# Mutating a nanobody against MlaB

The surface that this nanobody covers on MlaB, a lipid asymmetry maintenance protein of Enterobacteriaceae, is largely helical. Aliphatic and aromatic side chains make up most of it, and the adjoining loops add acidic groups.

Target sequence: MSASLRWARQGETLNLEGVLEEQTLRPLWDARAEVSRDLRYIALQGLERVDTAGLALLVHLVALASSSGQSVTISGVSPSLQTLARLYNLPSGAFPTDGL

Starting nanobody sequence: EVQLLESGGGEVQPGGSLRLSCAASGFIFSFYDMSWYRQAPGKQREWVSTIEIFGDTDYAESVKGRFTISRDNAKNTLYLQMSSLRAEDTAVYYCAKISGGALPDYRRPSAVDYWGQGTLVTVKP

Computed backbone of the complex, before any changes:
């Protein structure tokens, strides 16, 4: 099967699985208003790969959820994604991880 | 399909100013670092400036303090404000979409996914 992205909301948690890259992210981007509604947790342990466009999408989802006054926590961040996030020197709160 | 359409080039006297624009389509503009490059006659294409996806900017030493890169993500447009122009700034200026991922230095042409067609800037002697 070619690279794909899958996601599901379970309560206030968004779970992402598969590949979050330029070629897979469009359906999630199109659904961003719905997906970010009442969102408190983004769980990334199911992601195999994330590129720069994928990081940008995650930051936008956090910003959308935060604009409604919600606090968002991102979990399951891979070492490679942490490296990408550091390269951009993101401001505090733009990519809010739980430290692991 | 990705398209990058530059405009705003022209002739200007030394010390003058120009504003270049690049209209982007075919990709989610806000997800990519964007750069300006330039190519003077008989020379290799050289990096001028980059604006990163979250707004941080970087400039070639030769243009620092004179050029300002900016982007308008709502209009899918990249800009270059050029001031205090000099004869050595004469070149074709290219809008450049930088590839995604944890990859090469955007100061190198190998980091560029797509190039615009270019717009000519001529600074008269």

Residues are numbered sequentially along each chain, without an antibody numbering scheme. Binding was never measured, and every structure and outcome here is a computed prediction.

In the starting model, CDR1 of the binder laid I28 against target R26 and W29, and set F31 among target L25, W29, A53, A56, L57 and H60. Binder Y32 and D33 formed hydrogen bonds with target E22 and Y88, respectively. From CDR2, binder E52, I53 and F54 gathered around that same Y88. In CDR3, binder K97 formed a salt bridge with target E22, while binder D113 held a like charge near that glutamate.

Each round mutated the parent, meaning the best design up to that point, and was judged against it. All mutations were in the binder.

Round 1. Y32F+F54R was predicted to bind far more weakly than the parent. Binder Y32 had hydrogen bonded to target E22, and binder F54 had rested on target V59, Y88 and L90. The variant could not be placed reliably. Losing the hydroxyl or bringing a charge to a nonpolar patch could each have been costly, but the pairing left the cause open. The parent was kept.

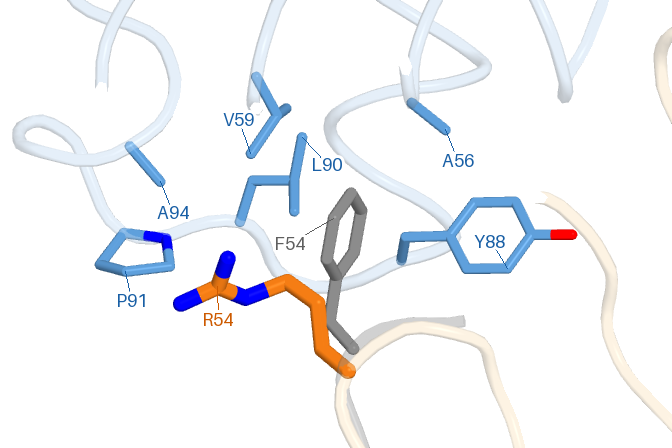
F54R near target V59, Y88 and L90, with the old side chain in gray, the new one in orange and target residues in blue. The close-ups each come from a single predicted structure, whose polar contacts are dashed; the text goes by what most predictions agree on, which may be fewer bonds.

Round 2. Under G101R, the modelled affinity moved upward. This CDR3 glycine had only grazed target T52, whereas arginine reached target E21 and formed a salt bridge. It also came near the positive charge of target R49, but the attraction apparently outweighed that repulsion. This variant became the parent.

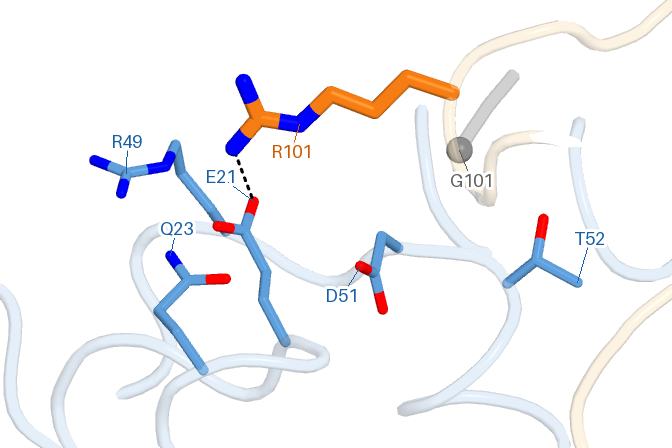
G101R with target E21, R49, D51 and T52.

Round 3. For R101D, predicted binding to the target was lower. The salt bridge to target E21 disappeared, the aspartate found no lasting partner, and binder I53 lost touch with target T52. Together with round 2, this suggested that a long, positive side chain suited the position better than a short acid. Binder R101 stayed.

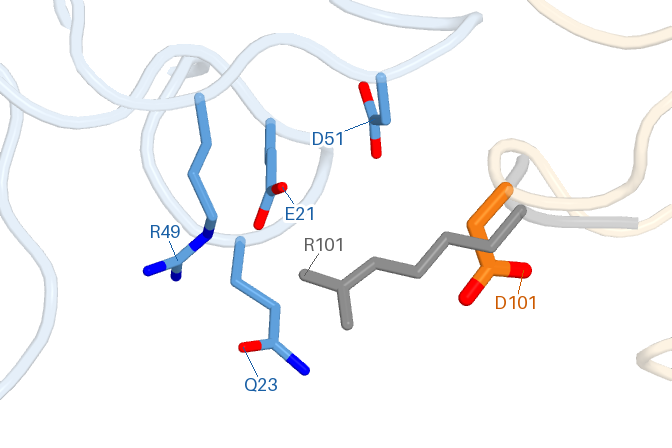
R101D with target E21, Q23, R49 and D51.

Round 4. Against the parent, E52R in CDR2 was computed to be weaker. Arginine still lay against target Y88, as the glutamate had, and added a hydrogen bond to the backbone of target L87, while binder I53 left target T52. The charge reversal or extra bulk may have cost more than the new bond returned, and the mutation was dropped.

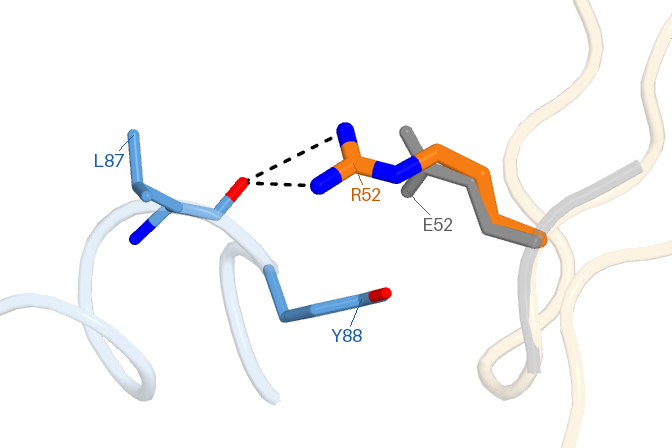
E52R beside target L87 and Y88.

Round 5. Under D33M in CDR1, the predicted affinity fell sharply. Aspartate had both touched target Y88 and hydrogen bonded to it, but methionine held no stable contact. Binder E52 and F54 also let go of that tyrosine, and binder I53 of target T52. New contacts from the binder's S30 backbone to target H60, and from binder F54 to target P91, evidently did not compensate. Binder D33 was retained.

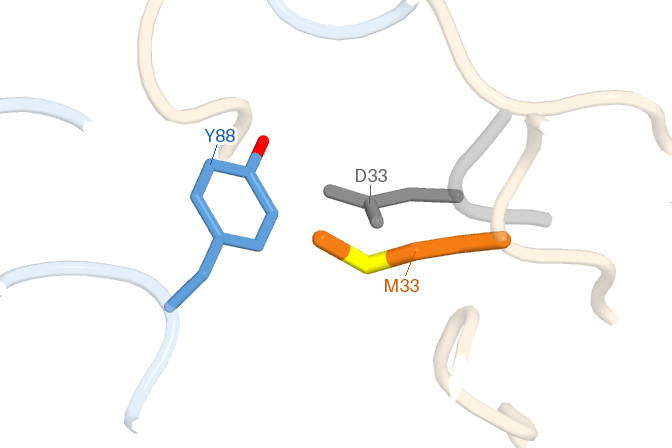
D33M beside target Y88.

Round 6. For I28M in CDR1, computed binding was much lower. Isoleucine had nestled against target R26 and W29, and the variant gave no dependable pose for comparison. Methionine is also hydrophobic, but it is unbranched and more flexible, so shape may have mattered here. The parent was unchanged.

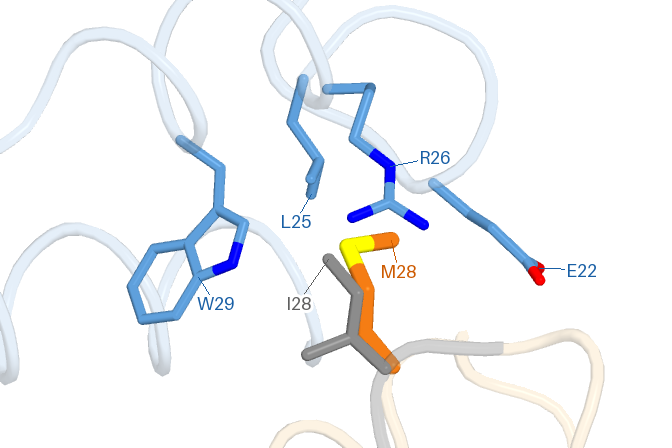
I28M overlaid on the parent's pose, with target L25, R26 and W29.

Round 7. I28W came out far weaker than the parent in the prediction. Again the binding geometry was uncertain, so the fate of the contacts with target R26 and W29 could not be read. With both a flexible chain and a large ring disfavored, a plausible inference was that the site suited a compact, branched residue. Binder I28 stayed.

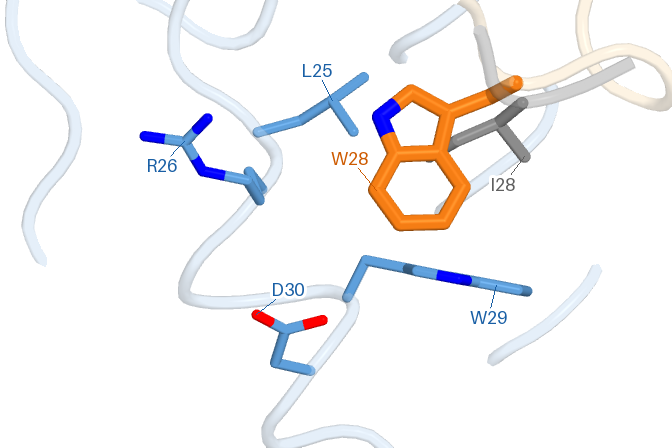
I28W with target L25, R26, W29 and D30.

Round 8. Under F31S+K97N, the expected affinity dropped steeply. The pair removed the CDR1 ring that had sat among target L25, W29 and their neighbors, along with the CDR3 charge that had paired with target E22. No trustworthy complex emerged. Either loss might have explained the result, and neither mutation was kept.

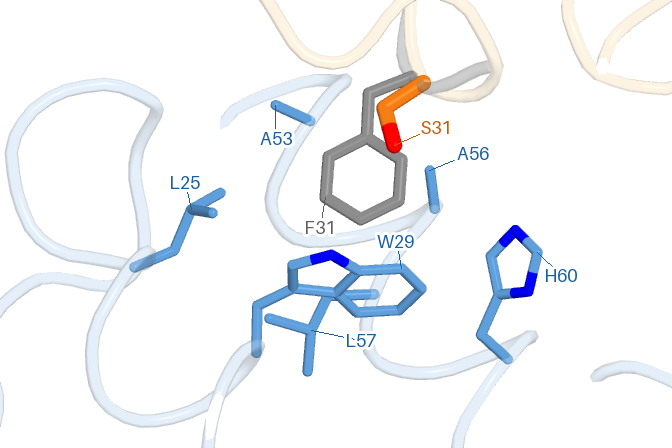
F31S overlaid on the parent's pose, with target L25, W29, A53, A56, L57 and H60.

Round 9. For F54Y in CDR2, modelled binding was far lower. Tyrosine kept the phenylalanine's contacts with target V59 and L90 but not with target Y88. Binder F31 also lost target H60, and binder I53 lost target T52. A hydroxyl is costly to bury without a partner, and it may have shifted the binder on this nonpolar patch. Binder F54 remained.

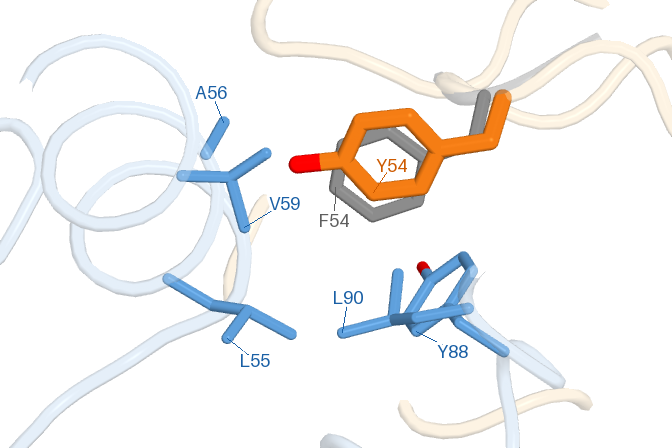
F54Y among target L55, A56, V59, Y88 and L90.

Round 10. Compared with the parent, G100A in CDR3 was predicted to be stronger. The glycine backbone had hydrogen bonded to target T52. Alanine kept part of that bonding and added packing against target D51, although binder I53 lost its contact with target T52. The methyl group may have filled a small gap or steadied the loop, since alanine allows fewer backbone conformations. G100A joined G101R in the parent.

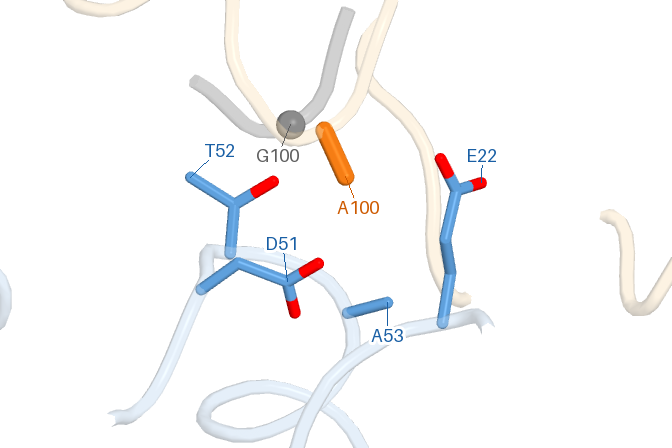
G100A with target E22, D51, T52 and A53.

Round 11. Under D33L, the computed affinity moved far downward. Leucine, similar in shape to aspartate, still touched target Y88 but could not hydrogen bond to it. Binder E52 and F54 lost that tyrosine, while binder F54 gained target P91 and binder L103 gained target L87. Packing alone seemed a poor substitute for the polar bond, and the parent stood.

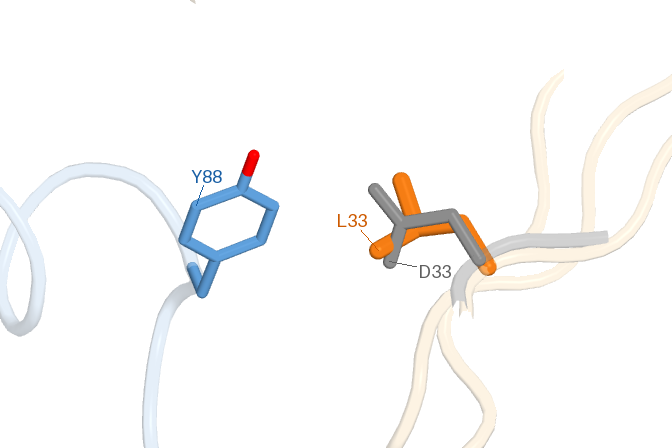
D33L beside target Y88.

Round 12. For D33I, predicted binding was much lower. Isoleucine met target Y88 without a hydrogen bond, binder E52 and F54 again lost that ring, and F54 picked up target P91. Three hydrophobic replacements had now behaved similarly, suggesting that the aspartate helped organize the binder around target Y88. The aspartate was kept.

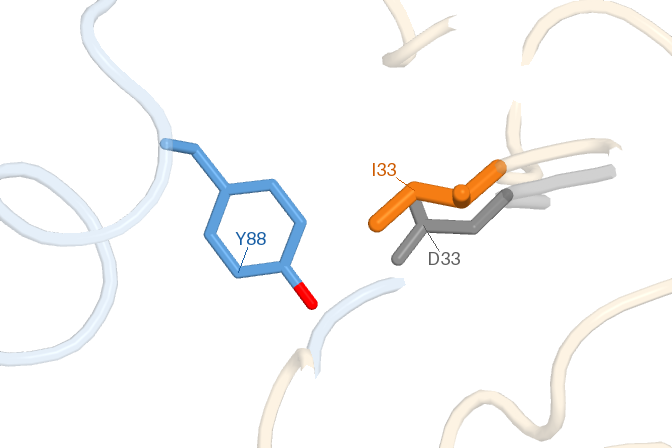
D33I beside target Y88.

Round 13. I53Y in CDR2 was modelled as weaker than the parent. Tyrosine touched target A56 and Y88 just as isoleucine had, so its own contacts did not explain the decline. Binder Y32 stopped packing against target E22, perhaps because the larger ring nudged the neighboring loop. The mutation was set aside.

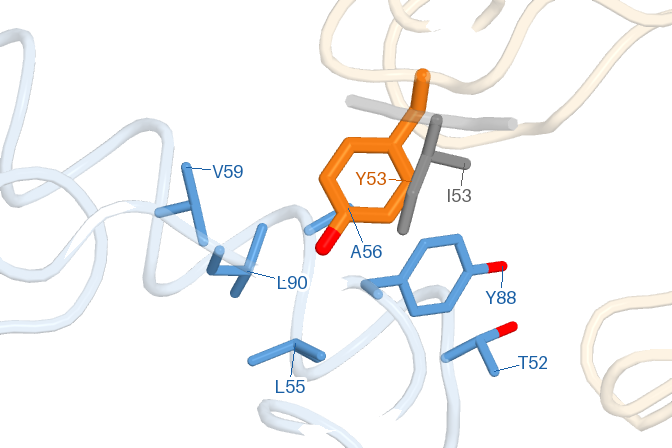
I53Y with target T52, A56, V59 and Y88.

Round 14. Under S30L+L103I, the predicted affinity fell a long way. Binder S30 in CDR1 had skimmed target A56 and H60, and binder L103 in CDR3 had leaned on target T52 and L84. The variant sat differently on MlaB, with binder L30 brushing target T52 and binder I103 against target L64. Neither mutation could be blamed alone for the rearrangement, and both were discarded.

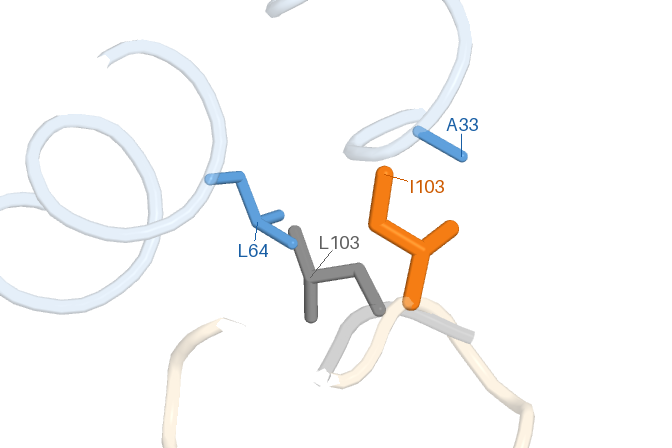
L103I with target A33 and L64, the parent overlaid on the variant's pose.

Round 15. For S30E, computed binding to the target was higher. Where serine had made only glancing contact with target A56 and H60, the longer glutamate packed against the histidine. An acid can complement a histidine, but only packing appeared in the model, so added reach was the simpler explanation. S30E was carried forward with G100A and G101R.

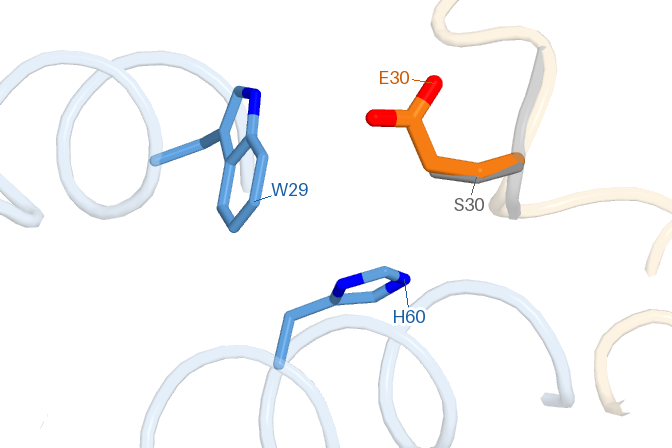
S30E near target W29 and H60.

Round 16. Set against the parent, A100G+R101G was far weaker in the prediction. In this parent, binder A100 had packed against target D51 and hydrogen bonded through its backbone to target T52, while binder R101 had paired with target E22 rather than E21. The restored glycines kept only a light touch and a backbone hydrogen bond at target T52, and binder E30 lost target H60. This agreed with rounds 2 and 10, and the parent was retained.

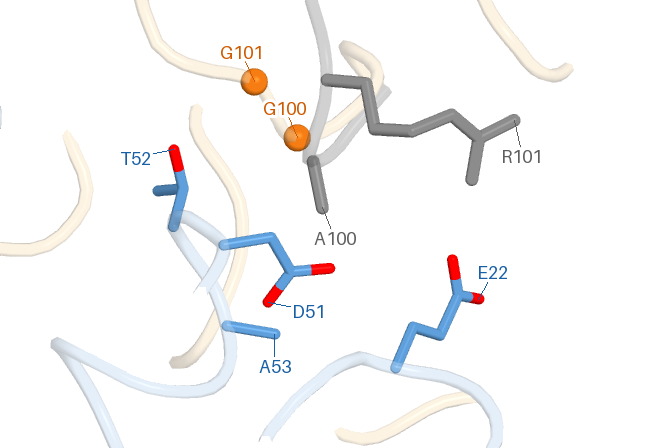
A100G+R101G with target E22, D51, T52 and A53.

Round 17. Under I28T+D113T, the modelled affinity moved downward. Binder T28 exchanged packing against target R26 and W29 for a hydrogen bond to that arginine. In CDR3, binder T113 removed a negative charge near target E22 but made no persistent contact. The lost packing may have outweighed any relief of repulsion, although neither mutation was tested alone. Neither was adopted.

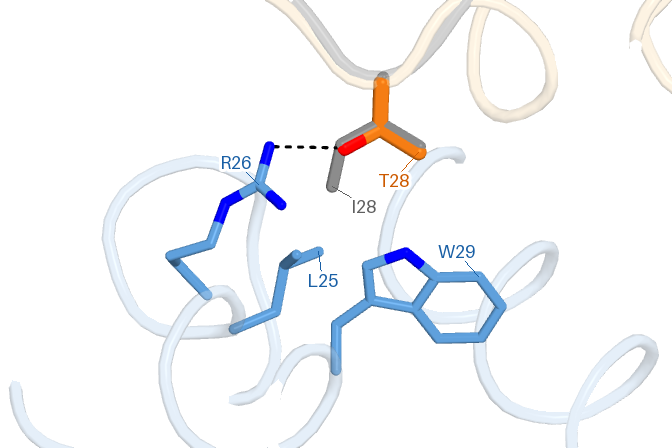
I28T with target L25, R26 and W29.

Round 18. For E30T+F31I, expected binding was far lower. Binder T30 touched target W29 instead of H60. Binder I31 kept target L25, W29, A53 and A56 but no longer reached L57 or H60, and binder F54 lost a contact with target L55. Isoleucine probably underfilled the ring's site, though losing the glutamate could also have contributed. The parent stayed.

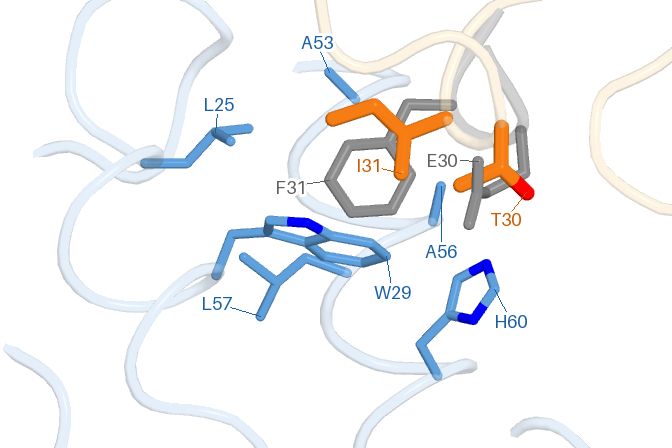
E30T+F31I among target L25, W29, A53, A56, L57 and H60.

Round 19. Y32L+P104G was predicted to be stronger than the parent. In CDR1, leucine still packed against target E22 but gave up the tyrosine's hydrogen bond to it and its contact with target A53. In CDR3, glycine lightly touched target T52 and Y88, where proline had held no regular contact. Binder I53 regained target T52, while binder E30 lost target H60 and binder F54 lost target L55 and Y88. These contacts did not readily explain the gain, and neither mutation could be credited alone. Both were kept.

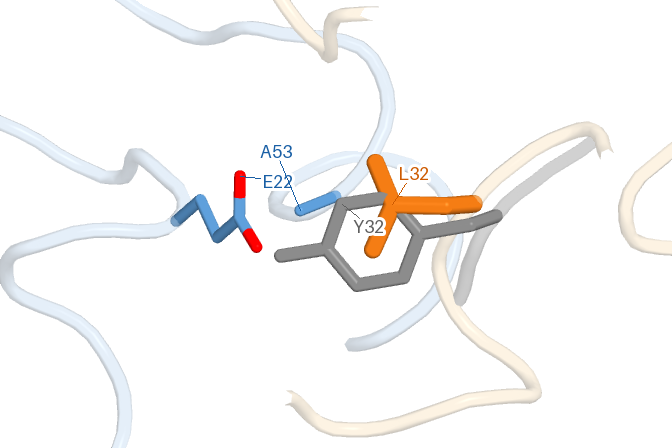
Y32L beside target E22 and A53.

The best design overall carried S30E+Y32L+G100A+G101R+P104G. It was predicted to bind far better than the start, with a confidently modelled interface.

Final sequence: EVQLLESGGGEVQPGGSLRLSCAASGFIFEFLDMSWYRQAPGKQREWVSTIEIFGDTDYAESVKGRFTISRDNAKNTLYLQMSSLRAEDTAVYYCAKISARALGDYRRPSAVDYWGQGTLVTVKP

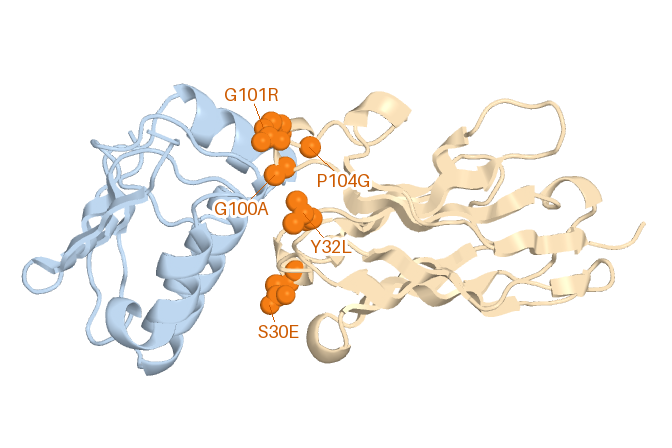
The final complex, with MlaB in pale blue, the nanobody in pale orange and side chains that differ from the start as orange spheres.

On this face of MlaB, the predictions favored closely fitted hydrophobic side chains. These were a compact, branched binder I28 against target R26 and W29, an aromatic binder F31 among target L25, W29, L57 and H60, an aliphatic binder I53 on target A56 and Y88, and a hydroxyl-free binder F54 ring on target V59 and L90. The case for F31 rested on its contacts and on paired mutations. Among polar contacts, the hydrogen bond from binder D33 to target Y88 had the clearest support, while the salt bridge from binder K97 to target E22 persisted but was never tested alone.

Around that core, the predictions favored a small binder A100 against target D51 and T52, a positive binder R101 toward the target's acidic loop, and binder E30 near target H60, although the last two made no firm contact in the final model. Binder L32 and G104 were favored as a pair. The changes to avoid in the binder, by the same predictions, were hydrophobic replacements for D33, longer or bulkier residues at 28, tyrosine at 53 or 54, arginine at 52 and aspartate at 101.